Engineer: The target is the ArnR1-like winged helix-turn-helix domain-containing protein from Nitrososphaerota: MKYRSRTDIFASILQSANNPKGVGITTIMYKSFLSHYQLKKYLSIMLENDLIKLEAEEHLYKITEKGLRFLQLFSNINELIDTTKEYNI

The starting nanobody, numbered sequentially along its chain, is: QVQLQESGGGLVQAGGSLRLSCAASGSTLSIYDVGWYRQAPGKEREFVAGIFTSGSTVYADSVKGRFTISRDNDTVYLQMNSLKPEDTAVYYCAAIRPYGGYAPSDDDYWGQGTQVTVSS

In silico complex, binder last:
Amino acid sequence: MKYRSRTDIFASILQSANNPKGVGITTIMYKSFLSHYQLKKYLSIMLENDLIKLEAEEHLYKITEKGLRFLQLFSNINELIDTTKEYNI
Amino acid sequence: QVQLQESGGGLVQAGGSLRLSCAASGSTLSIYDVGWYRQAPGKEREFVAGIFTSGSTVYADSVKGRFTISRDNDTVYLQMNSLKPEDTAVYYCAAIRPYGGYAPSDDDYWGQGTQVTVSS
């Protein structure tokens, strides 16, 4: 049994937050199949790397242009490989 | 507009098994990522298991090896084996769009919940 890779988790979070109006942390948590503790850790890294941004007044997360490019590259890589996996949270 | 219906909950002795089902009306679940969540009295709702449209699955550590999520066309199942009293909760399924689409109707869809009670 293994855990999802960091890139798999980043992609899941970005896909969950890909709404032009922004998305709240609870919605991201449910859509990405993460615990709230795990999500906060990954969001910290993703914010620092400008993959996602926080509109602090509204508490909404939005994907950045860099985040969209990350998803494009992730999708292209996954098209070349075909894996179905069982993960732990 | 998708409406989800959970079934299969009930009372079971520790060590027993239950199989939950999540079915949609108005659409198929095959185009959604589907998650199972549970909420015990006085606790926050927590993730249990999920299945992506790709067929990949995710499990909470507390249920790994005991629970199996699966998909059969329009229905998603949660097979729960070796049940423990701490598995007692209301179990909910949710259908989630696999891509972060732009459409205003990209809300998550939730079922009403089904009670699982595991007696010692």

Analyst: Every structure and binding outcome here is a computed prediction, not a measurement.

Engineer: Would mutating the binder's Phe52 to Tyr, Tyr59 to Leu and Pro104 to Gly make it better?

Analyst: Probably, yes. In CDR2, Tyr52 keeps the ring contact with the target's Phe33, and its hydroxyl allows a hydrogen bond to the target's Arg4. Leu59 shows no stable contact here, whereas tyrosine met the target's Glu86, Tyr87 and Ile89. Position 104 in CDR3 has none either way. The new hydrogen bond may explain the gain, but no mutation is isolated. All three enter the parent sequence.

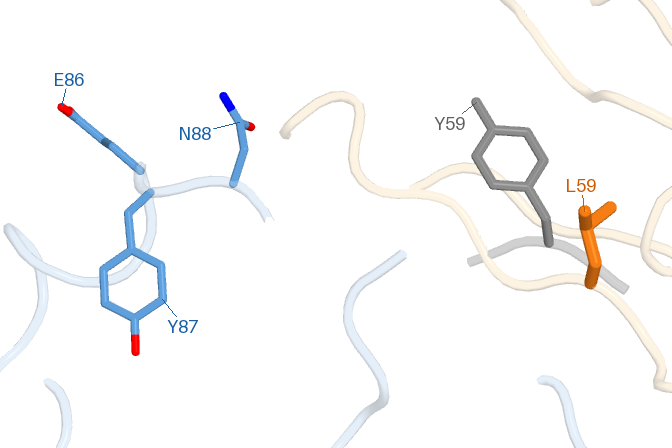
Tyr59 to Leu near the target's Glu86, Tyr87 and Asn88, with the old side chain gray, the new one orange and target residues blue. In every panel, a dashed line is a polar contact in that particular model; the text goes by what most predictions agree on, which may be fewer bonds.

Engineer: Can Ala103 to Asn be regarded as beneficial?

Analyst: No, it is predicted to be detrimental. Neither side chain at this CDR3 position holds a lasting contact with the target, so the contacts don't explain the loss.

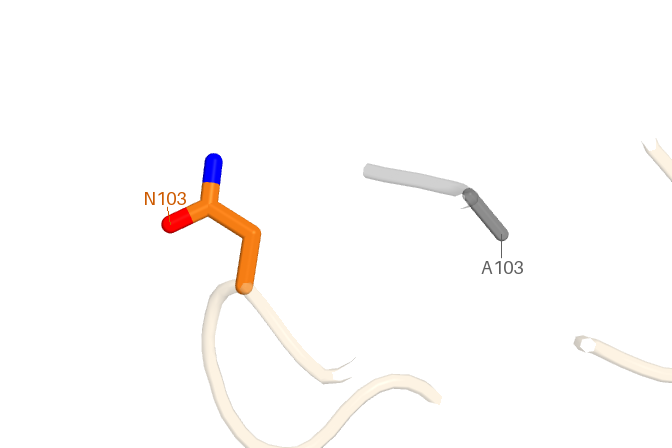
Ala103 to Asn, with the old binder overlaid on the new pose and no target residue close enough to draw.

Engineer: Tag the variant with Ile96 to Gly, Tyr99 to Lys and Asp108 to Ile: better, worse or tie.

Analyst: Worse, by a large predicted margin. In the parent, these CDR3 residues all reach the target: Ile96 lies against Lys31 and Phe33, Tyr99 meets Gln15, and Asp108 forms a salt bridge with Lys31. The variant has no reliable docking position, and any of the mutations could be responsible.

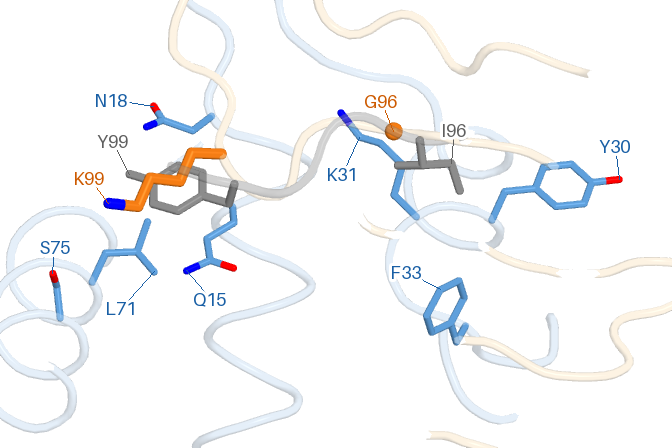
Tyr99 to Lys and Ile96 to Gly, with target residues including Gln15, Lys31 and Phe33.

Engineer: Imagine a binder differing from the parent sequence only by Asp108 to Ile. How would its affinity compare?

Analyst: Its predicted affinity is higher. The salt bridge gives way to packing against Tyr30 and Lys31 on a target helix. Covering the tyrosine ring and the lysine's hydrocarbon stem may be worth more than the charge pair. This also points to Gly96, Lys99 or both as the previous step's problem. Ile108 is carried forward.

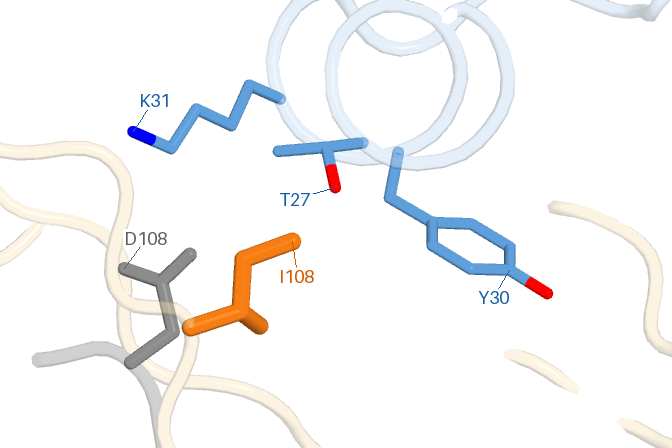
Asp108 to Ile beside the target's Thr27, Tyr30 and Lys31.

Engineer: Compare Ser105 to Leu with the parent sequence: which binds more tightly?

Analyst: Neither; they look equivalent in the model. Ser105 in CDR3 only grazes the target's Asn19, and leucine finds no lasting partner. The serine stays.

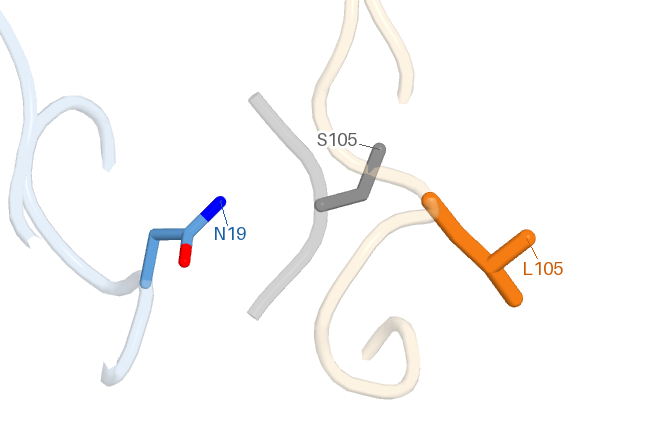
Ser105 to Leu near the target's Asn19.

Engineer: Would Ser56 to Val make the binder better?

Analyst: Probably not; it looks unchanged. This CDR2 residue trades a hydrogen bond to the target's Lys85 backbone for contact with Thr84. The binder's Tyr52 gains packing against Arg4, while its Val58 and Leu59 lose their hold on Ile89. These changes may cancel, and Ser56 remains.

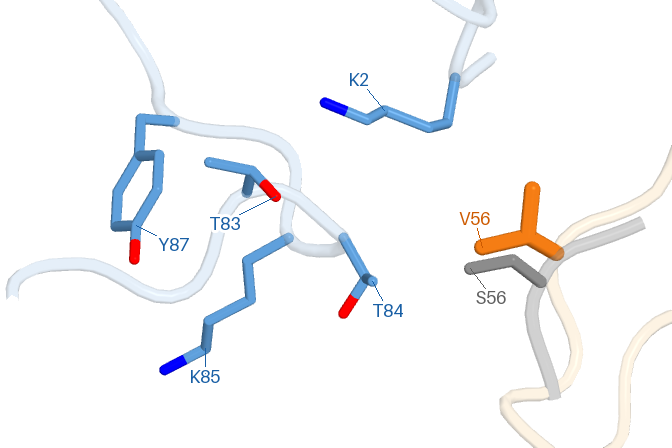
Ser56 to Val near the target's Thr83, Thr84, Lys85 and Tyr87.

Engineer: Can Ile108 to Leu be regarded as beneficial?

Analyst: No, it is predicted to be inconsequential. Leucine keeps the target's Tyr30 but loses Lys31, suggesting that covering the ring is what matters most here. Ile108 stays.

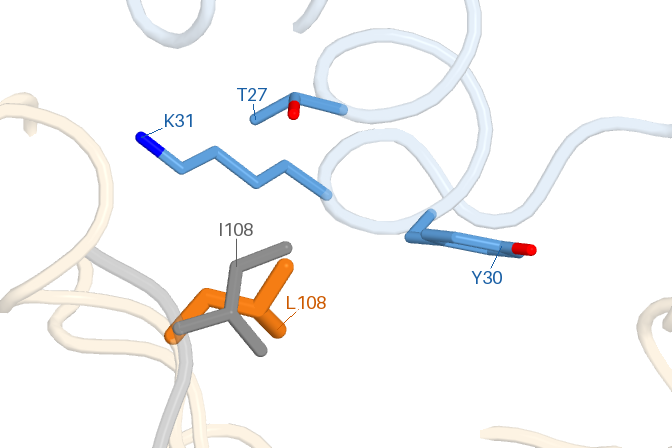
Ile108 to Leu beside the target's Thr27, Tyr30 and Lys31.

Engineer: How would you tag Gly50 to Asp, Tyr52 to Pro and Ser56 to Arg together?

Analyst: Far worse, by prediction, with no trustworthy model of the complex. In the parent, Gly50 skims the target's Phe33, Tyr52 engages Arg4 and Phe33, and Ser56 bonds to Lys85. Aspartate could crowd a charge against Phe33, proline removes the aromatic ring, and arginine adds positive charge near a lysine. Their effects can't be separated.

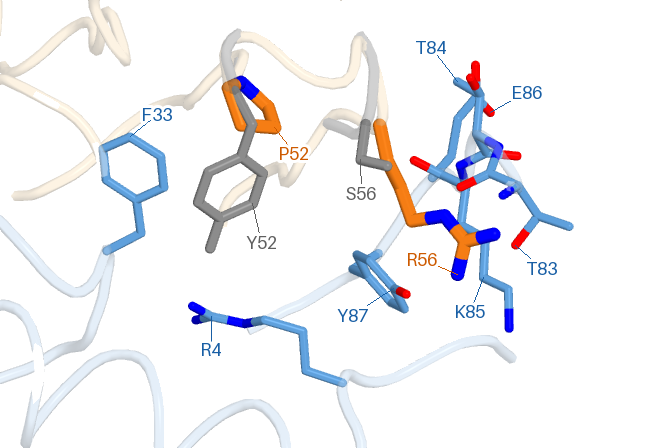
Ser56 to Arg and Tyr52 to Pro, overlaid on the parent's pose near the target's Arg4, Phe33 and Lys85.

Engineer: Imagine only Gly55 to Thr and Ile96 to Val. How would affinity compare?

Analyst: It is expected to be much lower. Gly55 in CDR2 brushes the target's Thr84, while threonine makes no stable contact. The shorter Val96 keeps Lys31 but loses Phe33, and the binder's Val58 loses Ile89. Thinner hydrophobic packing or a strained CDR2 turn could each contribute.

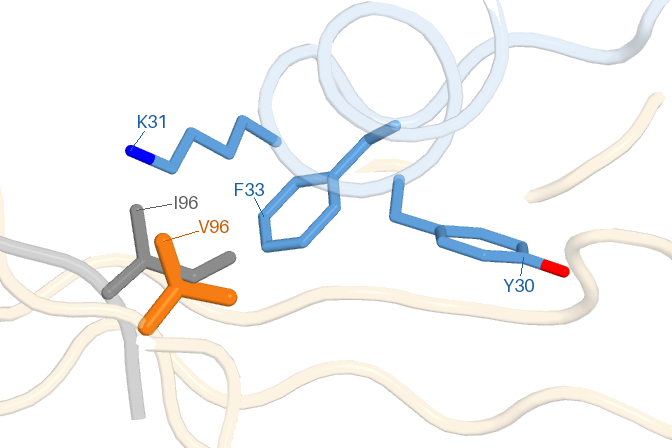
Ile96 to Val beside the target's Tyr30, Lys31 and Phe33.

Engineer: Which binds more tightly, the Val58 to Ile variant or the parent sequence?

Analyst: Neither, as modelled. Isoleucine keeps this CDR2 position's contacts with the target's Arg4, Phe33, Tyr87 and Ile89 and adds Asn88, while the framework's Tyr37 gains Phe33. Valine seems to fill the site well enough already, and it is retained.

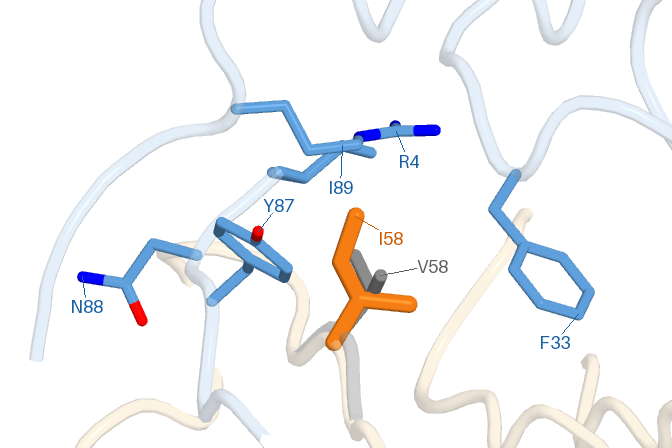
Val58 to Ile among the target's Arg4, Phe33, Tyr87, Asn88 and Ile89.

Engineer: Would Ile51 to Pro, Tyr52 to Trp and Gly104 to Arg improve the binder?

Analyst: Probably not; it looks far worse, and the binding mode becomes uncertain. In the parent, Ile51 lightly touches the target's Phe33, and Gly104 skirts Asn18, Asn19 and Pro20. Proline may distort the CDR2 strand, tryptophan lacks tyrosine's hydroxyl for Arg4, and arginine may be too bulky. None can be singled out.

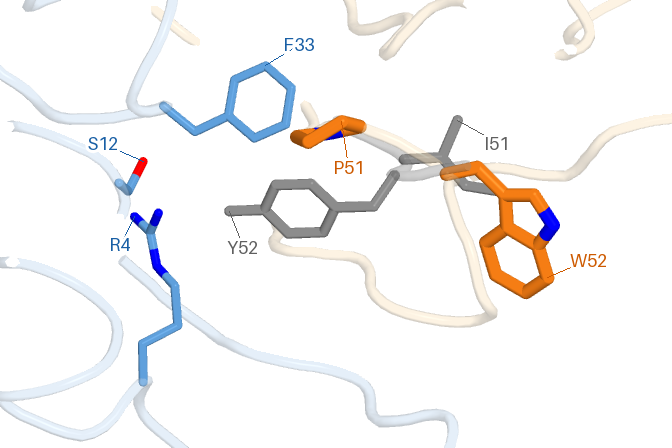
Tyr52 to Trp and Ile51 to Pro, overlaid on the parent's pose near the target's Arg4, Ser12 and Phe33.

Engineer: Can Gly50 to Ser with Tyr99 to Met be regarded as beneficial?

Analyst: No, the pair is predicted to be detrimental. Ser50 presses against the target's Phe33, which glycine only skims, and Met99 keeps Gln15 but loses tyrosine's contact with Leu71. The binder shifts: its Asp33 meets Phe33, its Val58 loses Phe33 and Ile89, and its Leu59 loses the parent's backbone bond to Ile89. Even a small side chain at 50 may push the partners out of line, though Met99 could also be responsible.

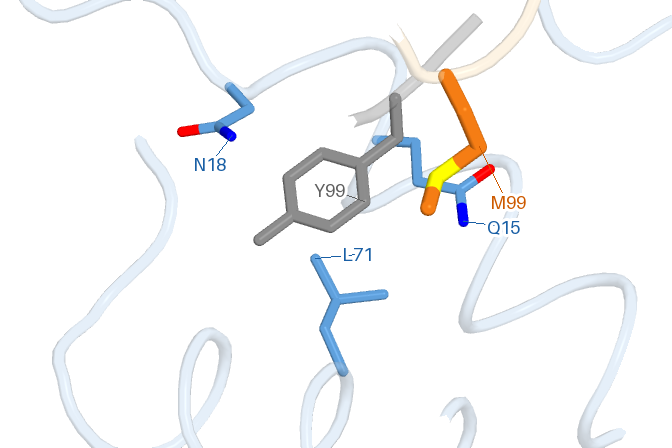
Tyr99 to Met near the target's Gln15, Asn18 and Leu71.

Engineer: Tag Gly35 to Asp with Thr57 to Ser: better, worse or tie.

Analyst: Much worse in the prediction, which finds no dependable arrangement. The parent's Gly35 in CDR1 sits just within reach of the target's Phe33, and Thr57 in CDR2 pairs with Lys85 and Tyr87 through backbone hydrogen bonds. Serine could make those too, so I suspect the charge beside Phe33, though it isn't isolated.

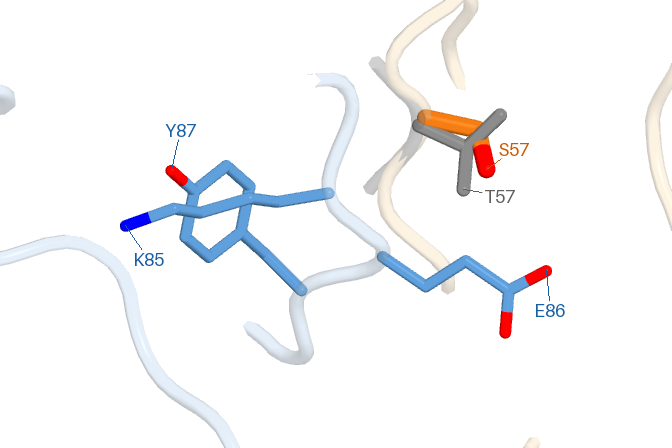
Thr57 to Ser, overlaid on the parent's pose beside the target's Lys85, Glu86 and Tyr87.

Engineer: Imagine Ser56 to Thr alone. How would affinity compare?

Analyst: Predicted affinity is roughly unchanged. Threonine loses the hydrogen bond to the target's Lys85 and gains no stable replacement. As with valine, that bond appears dispensable. Ser56 stays.

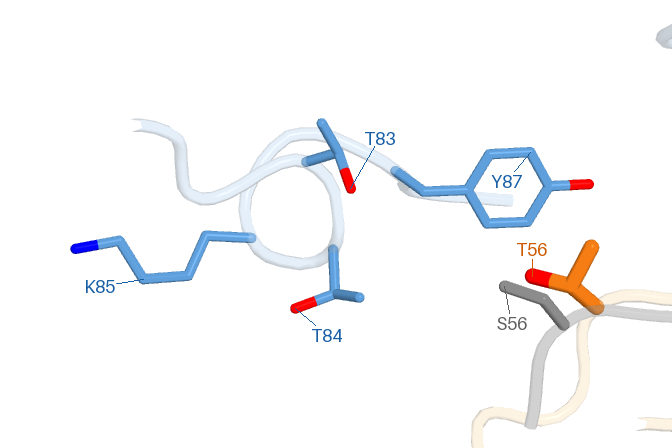
Ser56 to Thr near the target's Thr83, Thr84, Lys85 and Tyr87.

Engineer: Compare Ile51 to Val plus Leu59 to Tyr with the parent sequence: which binds more tightly?

Analyst: The variant, according to the model. Position 51 grazes the target's Phe33 either way. Tyr59 keeps the backbone bonds to Tyr87 and Ile89 that leucine makes in this parent, and restores the starting design's contact with Glu86. A ring lying across the target's strand is a plausible cause, although Val51 may contribute. Both are carried forward.

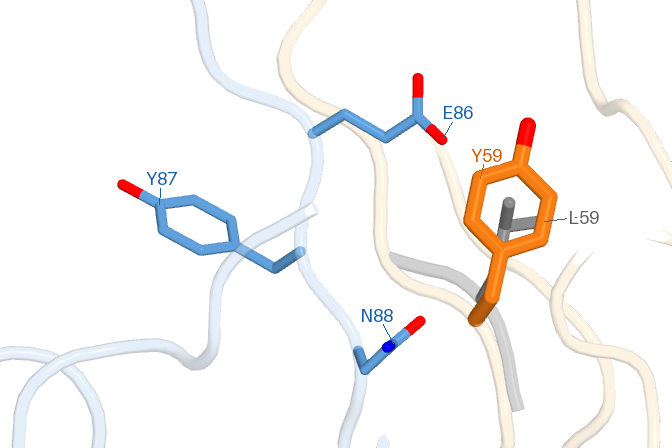
Leu59 to Tyr beside the target's Glu86, Tyr87 and Asn88.

Engineer: Would Gly35 to Val and Tyr59 to Glu make the binder better?

Analyst: Probably not; it looks far worse, with no credible placement on the target. Valine adds bulk where glycine just reaches the target's Phe33, and glutamate replaces the ring against Glu86 with a like charge. Crowding, repulsion or both could be at work.

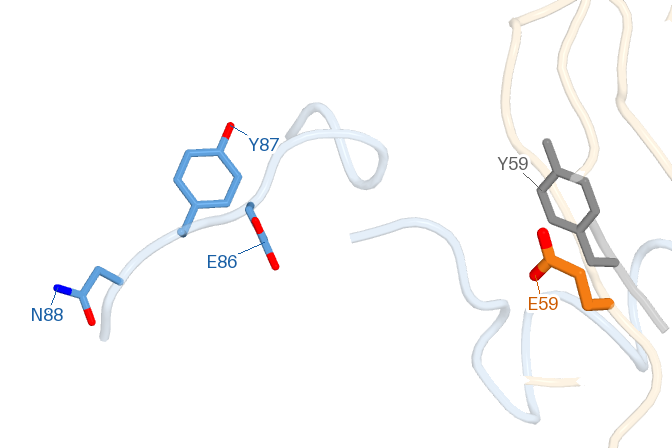
Tyr59 to Glu near the target's Glu86, Tyr87 and Asn88.

Engineer: Can Ser54 to Asp be regarded as beneficial?

Analyst: No, its predicted effect is negligible. A backbone hydrogen bond between this CDR2 residue and the target's Thr84 fades to a light touch, and the binder's Ser56 loses packing against Lys85. This edge of the interface seems forgiving. Ser54 remains.

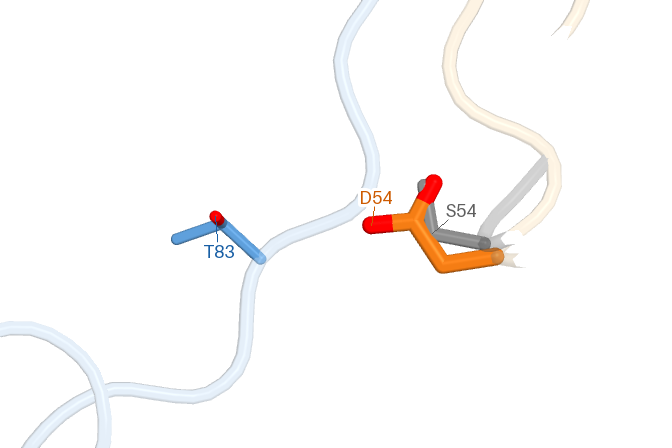
Ser54 to Asp near the target's Thr83.

Engineer: Which design is best overall?

Analyst: It carries Ile51 to Val, Phe52 to Tyr, Pro104 to Gly and Asp108 to Ile, with Tyr59 restored. It is predicted to bind far better than the start, through a confidently modelled interface: QVQLQESGGGLVQAGGSLRLSCAASGSTLSIYDVGWYRQAPGKEREFVAGVYTSGSTVYADSVKGRFTISRDNDTVYLQMNSLKPEDTAVYYCAAIRPYGGYAGSDDIYWGQGTQVTVSS

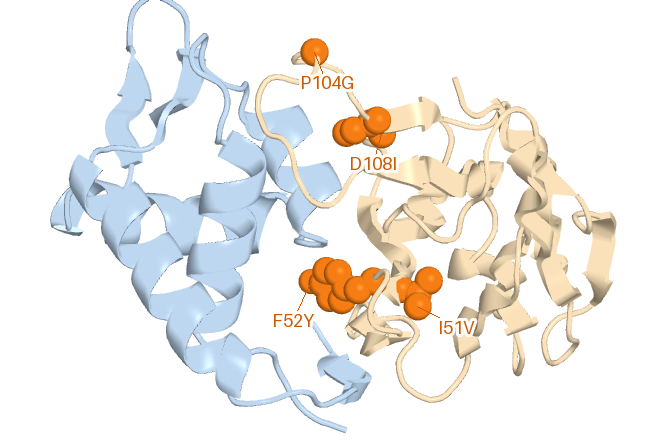
The final complex, with the target pale blue, the binder pale orange and side chains that differ from the start as orange spheres.

Engineer: What does this target want from a binder?

Analyst: The predictions favor backbone pairing of the binder's Thr57 and Tyr59 with the target's Lys85 to Ile89 stretch, with valine or isoleucine at 58 and, probably, tyrosine at 59 against Glu86. Around the target's Phe33 they favor the binder's Phe47, Val58 and Tyr52, which also bonds to Arg4. The target's Tyr30 is covered by the framework's Tyr37, Arg45 and Trp110, and by position 108, where isoleucine or leucine is preferred over aspartate. Ile96 lies against the target's Lys31.

The binder's positions 54, 56 and 105 tolerate the single mutations tried, without gain. The predictions disfavor Asn103. They also argue against replacing Gly35 or Gly50, shrinking Ile96, replacing Tyr99, putting proline at 51 or 52, or placing an acid at 59, although those warnings all come from combined mutations.